# Fitting an antibody to the helix and strand of a DUF503 protein

The surface covered by this antibody Fv consisted mainly of a helix, a neighbouring strand and the loop between them, on a DUF503 domain-containing protein from Dactylosporangium.

Target: MYTGTAVFDLLLPDDSRSLKAKRSYVRPLIAYLRKFEVSVAEVGALDLTGRTEVGIAVVAAEAAHVREVLDTCERAVAGRPEFELLSVRRRLHGGDDE

Starting antibody: VH: QVQLQESGPGLVKPSETLSLTCTVSGGSGAISGYIWGWIRQPPGKGLEWIGSIMDLAGAKYNPSLKSRVTISVDTSKNQFSLKMNSMTAADTAVYYCARVGVGSVFGDGGPTPKYFEYWGQGTLVTVSS VL: QSALTQPPSVSGAPGQRVAISCTGSSANIGAGNPVHWYQQLPRTAPKLLIYGTSIRPSGVPDRFSGSQSGTSASLVITGLQPEDEADYFCQSFDRSLRAHVFGTGTKVTVL

In silico complex, binder last:
């Protein structure tokens, strides 16, 4: 069993100047990422109006499938013109040690 | 294996609009879920990124060209397209379509890689009276 | 003015080592943005050679290697072969231009 995570560090548009405005940008992204059968949530920069961190997690039998799902999610985030994807941190856990 | 093929006119008059189409085939055959780009290369010169698009999510453009470029997707035809207004002799180039790759590696993190993993063969567009 | 600068040409005999530099700035390579490399054989489209600074796609020989330090990157070809004669371009993201930028290109000549 393999578990993969990714954290996406995102810059929001200049007109995101309230937490309400931020939610209008972030909620559609989270809803879209859920379509890839991942756990997804905002995980950082929660009090910043111009920045956010979105985290995802997926479990699969094969490490290659975990990578494929993380790649699909990263493409979805990178393809959104309203965000600037600044960085990504990925972790892979699993194999025979459990 | 994914294959990309550019199509459109090879000659465009000054001030007119260039319209190119890229047809995607092979591999999964699907255009949705991937990022697609346009790059050009003037004869004997280097490469310039024009813009990229993901299905209906929208497009990003090179700011130097943004005012006159539109990129669009037609998922029913497995195609994406480039329109560039107000063509001049400086726009004479080979135009390439490409699929954008983005996969980050596991580890400490860092800025995301964005690269052009598969390219069409290119089509020469000449702007001449 | 290009954001990424490469030497116009390098040359080597078969079996030799050549290095191609890609010099950027704090807005691109110096920001930690990875560098990608493309090989363009005569009258053909560019082909991805190296991505993520140092990763070879499947089918690219291990005589090609990439690295990055400070504001510069390097592509090294060891064991130079006649089929390596091509133009080579680096690419990275420039946060000031808000664009993907390509290097000026380097012609590799095999003597």
């Amino acid at each position: 069993m393999y578990t993969g995570t990714a954290v996406f560090d995102l810059l929001l548009p200049d007109d995101s100047r309230s937490l309400k405005a931020k939610r209008s940008y972030v909620r559609p992204l989270i809803a879209y990422l859920r379509k890839f059968e991942v756990s997804v949530a905002e995980v950082g920069a929660l009090d910043l109006t111009g920045r956010t961190e979105v985290g995802i997690a997926v479990v699969a039998a094969e490490a290659a499938h975990v990578r494929e799902v993380l790649d699909t999610c990263e493409r979805a985030v990178a393809g959104r013109p309203e965000f600037e994807l600044l960085s990504v941190r990925r972790r892979l856990h699993g194999g025979d040690d459990e | 294996q994914v294959q990309l093929q550019e199509s459109g006119p090879g000659l465009v008059k000054p001030s007119e609009t260039l319209s190119l189409t890229c047809t995607v085939s092979g591999g999964s055959g699907a255009i949705s879920g991937y990022i697609w780009g346009w790059i050009r290369q003037p004869p004997g010169k280097g490469l310039e990124w024009i813009g990229s698009i993901m299905d209906l999510a929208g497009a990003k453009y090179n700011p130097s060209l943004k005012s006159r470029v539109t990129i669009s997707v037609d998922t029913s035809k497995n195609q994406f397209s480039l329109k560039m207004n107000s063509m001049t002799a400086a726009d004479t180039a080979v135009y390439y379509c490409a699929r954008v790759g983005v996969g980050s590696v596991f580890g400490d993190g860092g800025p995301t890689p964005k690269y052009f993993e598969y390219w069409g063969q290119g089509t020469l567009v000449t702007v001449s009276s | 003015q290009s954001a990424l600068t490469q030497p116009p040409s390098v040359s080597g005999a078969p079996g030799q080592r050549v290095a191609i530099s890609c010099t950027g700035s704090s807005a691109n390579i110096g920001a930690g943005n990875p560098v990608h490399w493309y090989q363009q054989l005569p009258r053909t489209a560019p082909k991805l050679l190296i991505y993520g600074t140092s990763i070879r796609p499947s089918g690219v020989p291990d005589r090609f290697s990439g690295s990055q330090s400070g504001t510069s990157a390097s592509l090294v070809i060891t064991g130079l072969q006649p089929e390596d004669e091509a133009d080579y371009f680096c690419q990275s993201f420039d946060r000031s231009l808000r664009a993907h930028v390509f290097g000026t290109g380097t012609k590799v000549t095999v003597l």

Every structure and outcome here was computed, and none was measured in an assay. Numbering is sequential along each chain. Antibody positions are labelled heavy or light, and unlabelled residues belong to the target. Each variant was built on and compared with the template, the best design up to that point.

## 1. Heavy M54E + K60R + G110N

This variant was predicted to weaken binding. In the template, heavy M54 lay against R75, A76 and G79, heavy K60 formed a salt bridge with E84, and heavy G110 made a backbone hydrogen bond with V88. Glutamate may have suited the largely nonpolar patch poorly, but the variant could not be placed reliably, leaving the cause open.

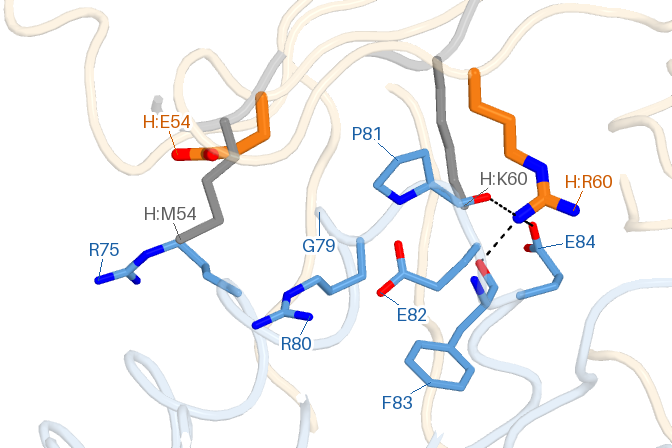
Heavy M54E and K60R near R75, G79, P81 and E84, with old side chains gray, new ones orange and target residues blue. The close-ups each come from a single predicted structure, whose polar contacts are dashed; the text counts only contacts that most of the models share.

## 2. Heavy Y34V + I35F

Predicted binding weakened sharply. Both original residues had rested on R75, and heavy I35 also reached A78 and G79. No dependable pose emerged, though a shallow patch of helix may favor isoleucine's particular shape.

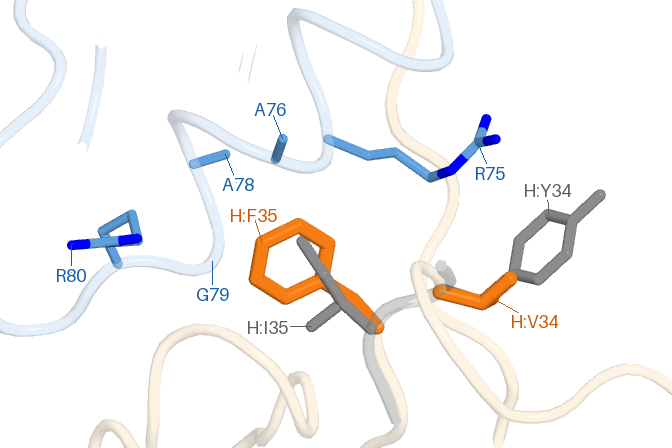
Heavy Y34V and I35F beside R75, A78 and G79, with the variant laid onto the template's pose.

## 3. Heavy Y34L + I35T

These mutations were predicted to weaken binding greatly, and the pose was uncertain. Leucine removed the aromatic ring beside R75, while threonine put a smaller, polar group where isoleucine had covered A78 and G79. Either could have mattered.

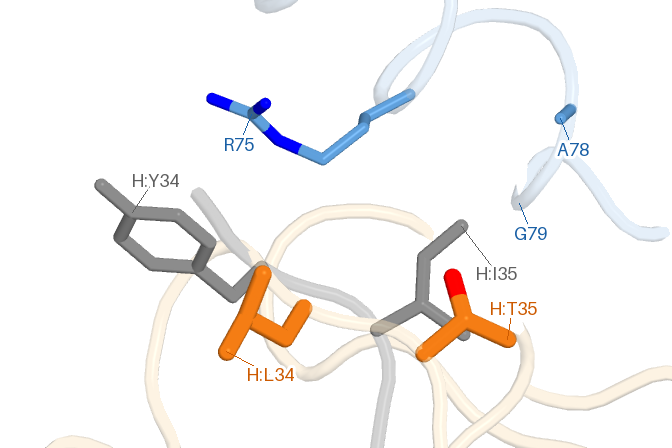
Heavy Y34L and I35T near R75, A78 and G79.

## 4. Heavy Y34K + S104R

The prediction was weaker binding. Heavy Y34 had leaned on R75, and heavy S104 had hydrogen-bonded to E74 while nestling against V88 and R90. Two positive charges near target arginines might have been unfavorable, but the new contacts could not be trusted.

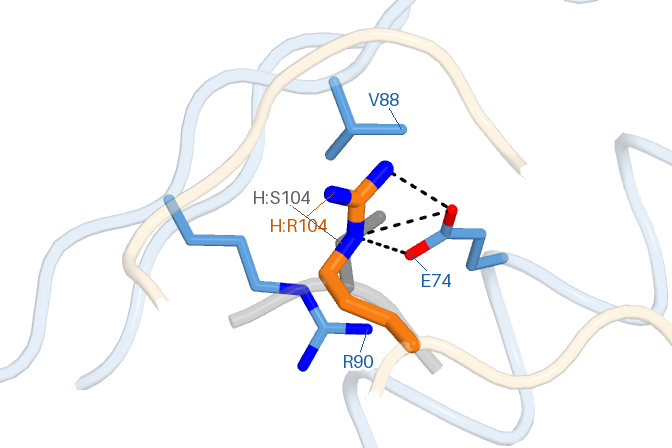
Heavy S104R with E74, V88 and R90.

## 5. Heavy Y34D + V102Y + G103Y

A large loss of binding was predicted. Heavy Y34 and V102 had both touched R75, the valine also met E74, and heavy G103 had only grazed the target. Two tyrosines may have crowded the helix, although the unresolved pose left that a guess.

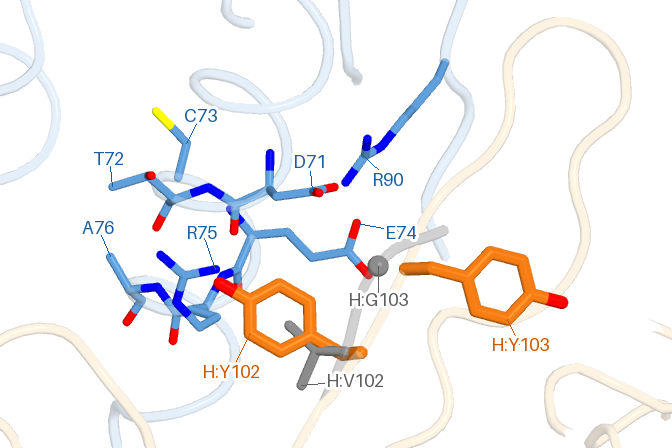
Heavy V102Y and G103Y near D71, E74, R75 and R90, with the variant laid onto the template's pose.

## 6. Heavy G58A + S104Y

This pair was expected to bind more weakly. Heavy A58 gained contact with P81, and light R98 formed a salt bridge with D14. However, heavy Y104 kept only the packing against R90, giving up serine's hydrogen bonds and its contact with V88. The ring may have been too large for that pocket.

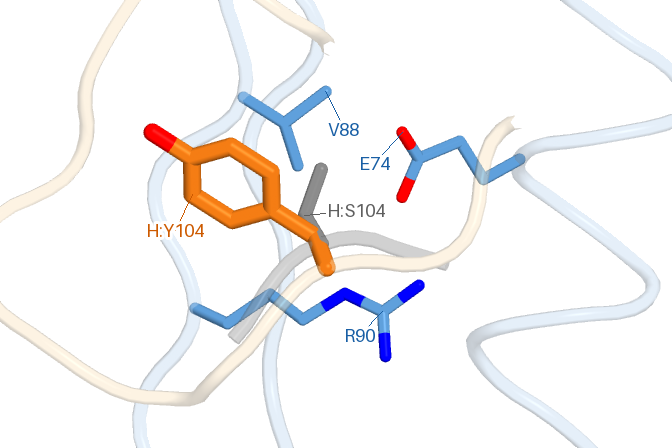
Heavy S104Y beside E74, V88 and R90.

## 7. Heavy I35T + G107L

Modelled binding became far weaker, with no convincing pose. Heavy I35 had covered the helix, while heavy G107 had hydrogen-bonded through its backbone to R90 and R91. Leucine could have restricted the loop there. Every replacement of heavy I35 accompanied a large loss, though none was tried alone.

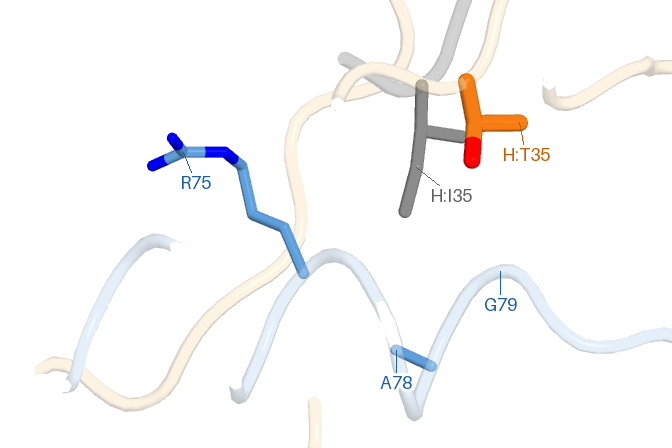
Heavy I35T facing R75, A78 and G79.

## 8. Heavy S104H + F106Q

Predicted binding was essentially unchanged. Heavy H104 lost serine's hydrogen bonds, and heavy Q106 left the patch of R67, L70, R90, R91 and L92 that phenylalanine had covered. New contacts from heavy V102 to A78 and light R98 to D14 may have compensated. The template stayed.

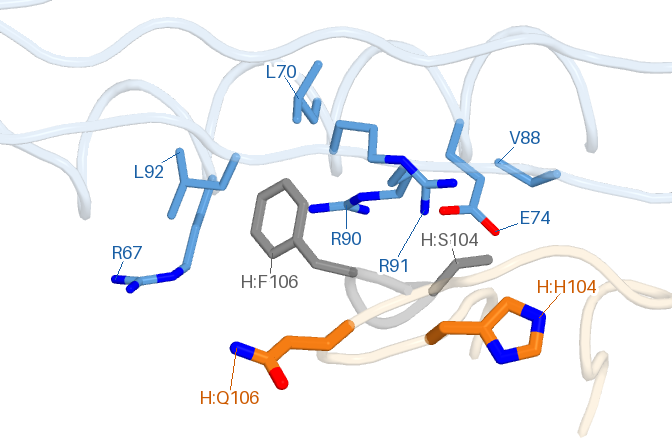
Heavy S104H and F106Q among R67, L70, E74, R90 and L92.

## 9. Heavy V105D + G110T

This variant was predicted to strengthen binding and became the template. Heavy V105 had only brushed R90, and the aspartate found no stable partner. Heavy T110 lost glycine's backbone bond to V88. Elsewhere, heavy K114 gained a hydrogen bond to the L85 backbone and heavy V102 reached A78, while heavy S104 let go of E74. The mutated residues' contacts did not explain the gain, which may have come from resettling CDR-H3.

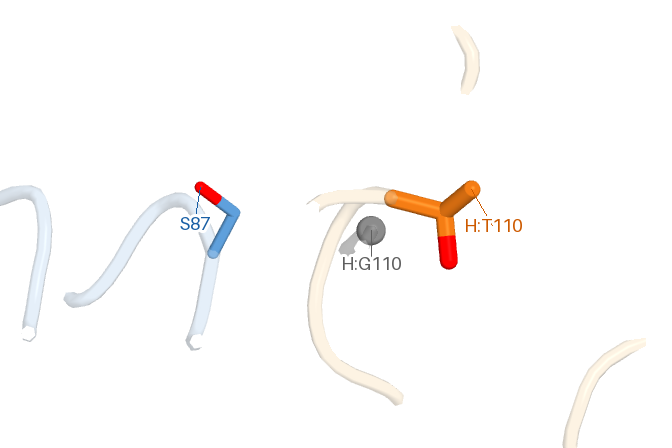
Heavy G110T next to S87.

## 10. Heavy F106W + D108R

These changes were predicted to weaken binding. Heavy F106 had no lasting contact in the new template, whereas tryptophan covered R67, L70 and R90 through L92. Heavy R108 lost aspartate's backbone bond to V88 and merely skimmed R89. Reversing a negative charge beside an arginine-rich strand was a plausible cost, as was light R95 coming close to R51.

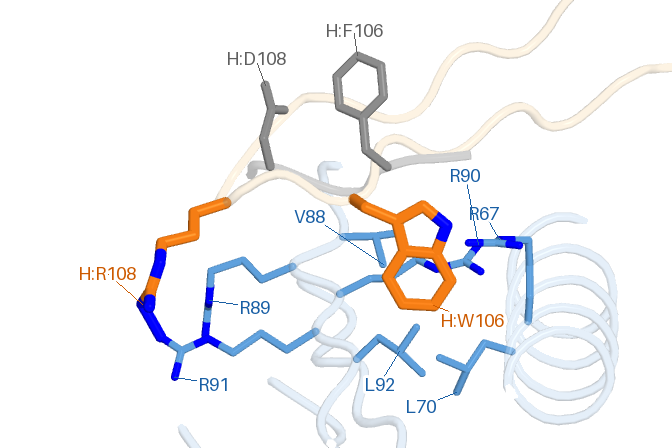
Heavy F106W and D108R near R67, L70 and V88 through L92.

## 11. Heavy S104R + K114G

Binding was predicted to weaken severely. Heavy R104 hardly engaged E74 or R90, where serine had also lacked a firm hold in this template. Heavy G114 gave up lysine's salt bridge with E84 and hydrogen bond to L85, and heavy T112 lost its backbone bond to L86. Releasing this end of the strand was the likelier cause.

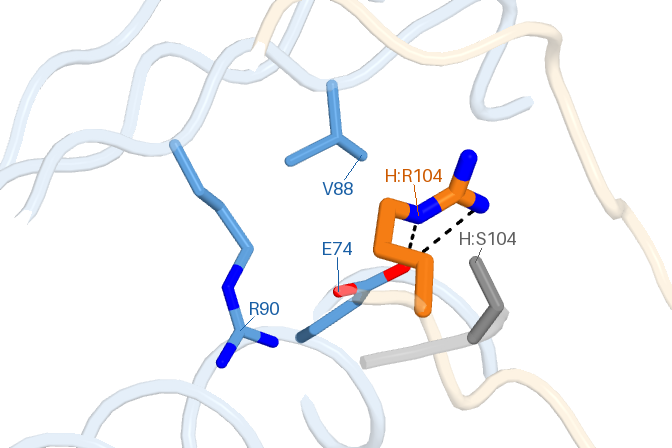
Heavy S104R near E74, V88 and R90.

## 12. Heavy G33Y + Y34L + V102T

The computed result was weaker binding. Heavy Y33 and L34 preserved their predecessors' contacts with R75. Heavy T102 still met A78 but lost valine's packing against E74. Since heavy I35 and S104 gained contacts, the interface offered no clear explanation.

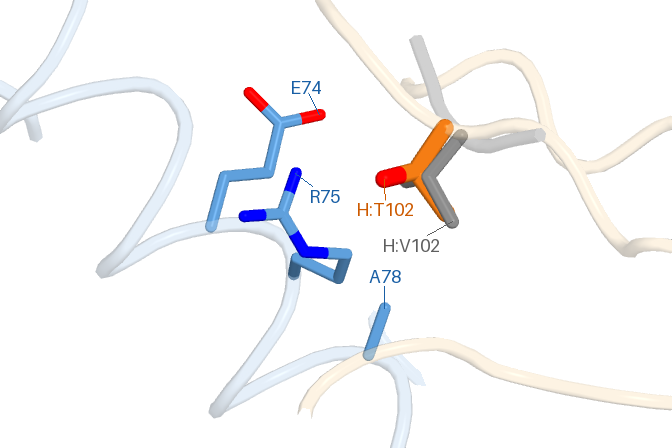
Heavy V102T beside E74, R75 and A78.

## 13. Heavy F106W + T112V + light R95I

Together these were predicted to strengthen binding, and all were carried forward. Heavy W106 again filled the patch around L70 and L92. Heavy V112 kept threonine's backbone bond to L86 and extended its packing from L85 to S87 and V88, as might suit a methyl replacing a hydroxyl. Light I95 shed a positive charge and grazed L11 instead of L86, while heavy S104 regained E74. Tryptophan had also appeared in a weaker variant, so its surroundings seemed to matter.

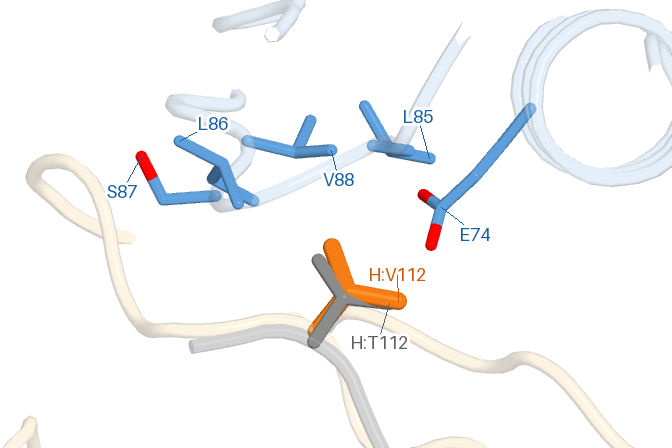
Heavy T112V along L85, L86, S87 and V88.

## 14. Light F93L + R98N

This pair was predicted to weaken binding. Light L93 made only faint contact with E84, where phenylalanine had packed. Light N98 lost arginine's contact with L11, hydrogen bond to the L12 backbone and salt bridge with D14. Being shorter and neutral, asparagine probably could not hold that loop.

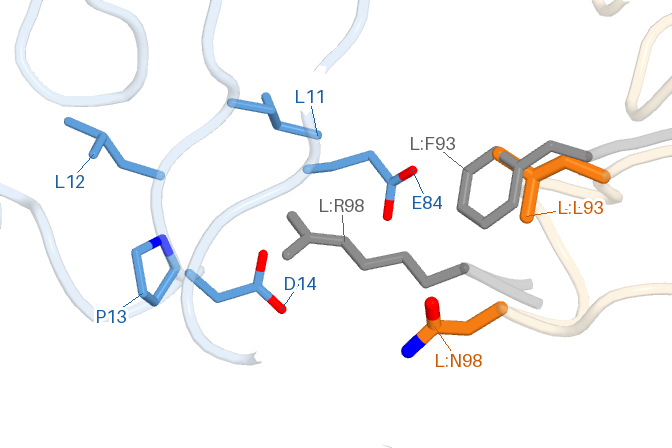
Light F93L and R98N with L11, L12, D14 and E84.

## 15. Heavy G109R + light F93L

Stronger binding was predicted, and both mutations were kept. Heavy R109 traded glycine's backbone bond to V88 for salt bridges with D9 and E53, plus a hydrogen bond and packing with S87. The acidic pair apparently outweighed repulsion from nearby R89. Light L93 maintained packing against E84, suggesting that light R98N had been the main liability in the previous variant.

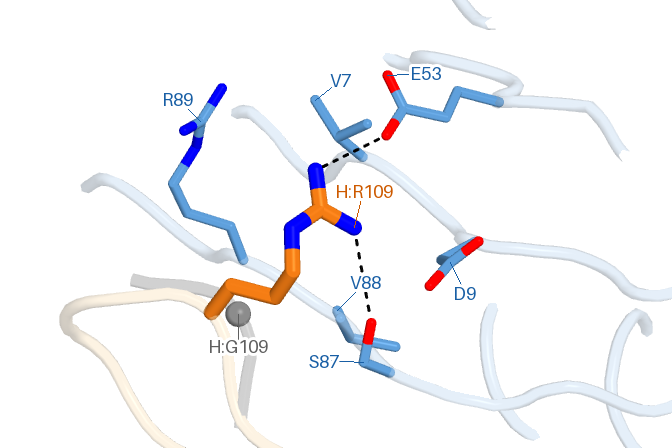
Heavy G109R among D9, E53, S87 and R89.

## What this target wants

The best design was variant 15, carrying heavy V105D, F106W, G109R, G110T and T112V with light F93L and R95I. It had a confidently modelled interface and was predicted to bind far more strongly than the starting antibody.

Final antibody: VH: QVQLQESGPGLVKPSETLSLTCTVSGGSGAISGYIWGWIRQPPGKGLEWIGSIMDLAGAKYNPSLKSRVTISVDTSKNQFSLKMNSMTAADTAVYYCARVGVGSDWGDRTPVPKYFEYWGQGTLVTVSS VL: QSALTQPPSVSGAPGQRVAISCTGSSANIGAGNPVHWYQQLPRTAPKLLIYGTSIRPSGVPDRFSGSQSGTSASLVITGLQPEDEADYFCQSLDISLRAHVFGTGTKVTVL

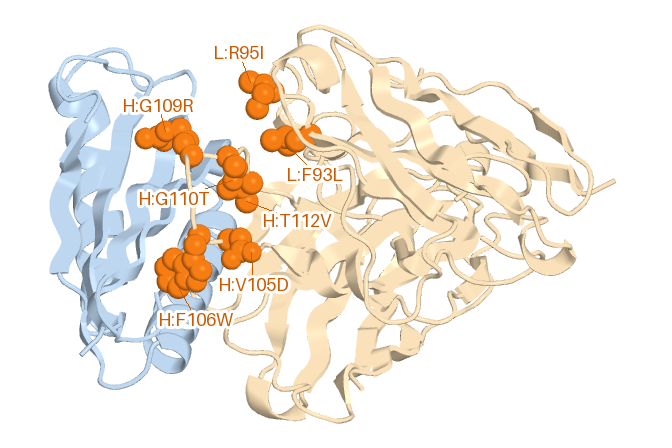
The final complex, with the target pale blue, the antibody pale orange and mutated side chains as orange spheres.

The predictions favored a CDR-H3 running along the target strand, with backbone bonds from heavy G107, T110 and V112 to R90, V88 and L86. They favored a large aromatic at heavy 106 over L70 and L92, valine at heavy 112, and a small hydrogen-bonding serine at heavy 104 beside E74. On the helix, heavy Y34, I35, M54 and V102 supplied aromatic and nonpolar cover.

Charge was favored where it had a partner: heavy D105 and D108 with R67 and R91, heavy R109 with D9 and E53, heavy K60 and K114 with E84, and light R98 with D14. Most evidence came from combined mutations, but the predictions argued against replacing heavy Y34 or I35, putting arginine or tyrosine at heavy 104, reversing the charge at heavy 108, and removing the long basic side chains at heavy 114 and light 98.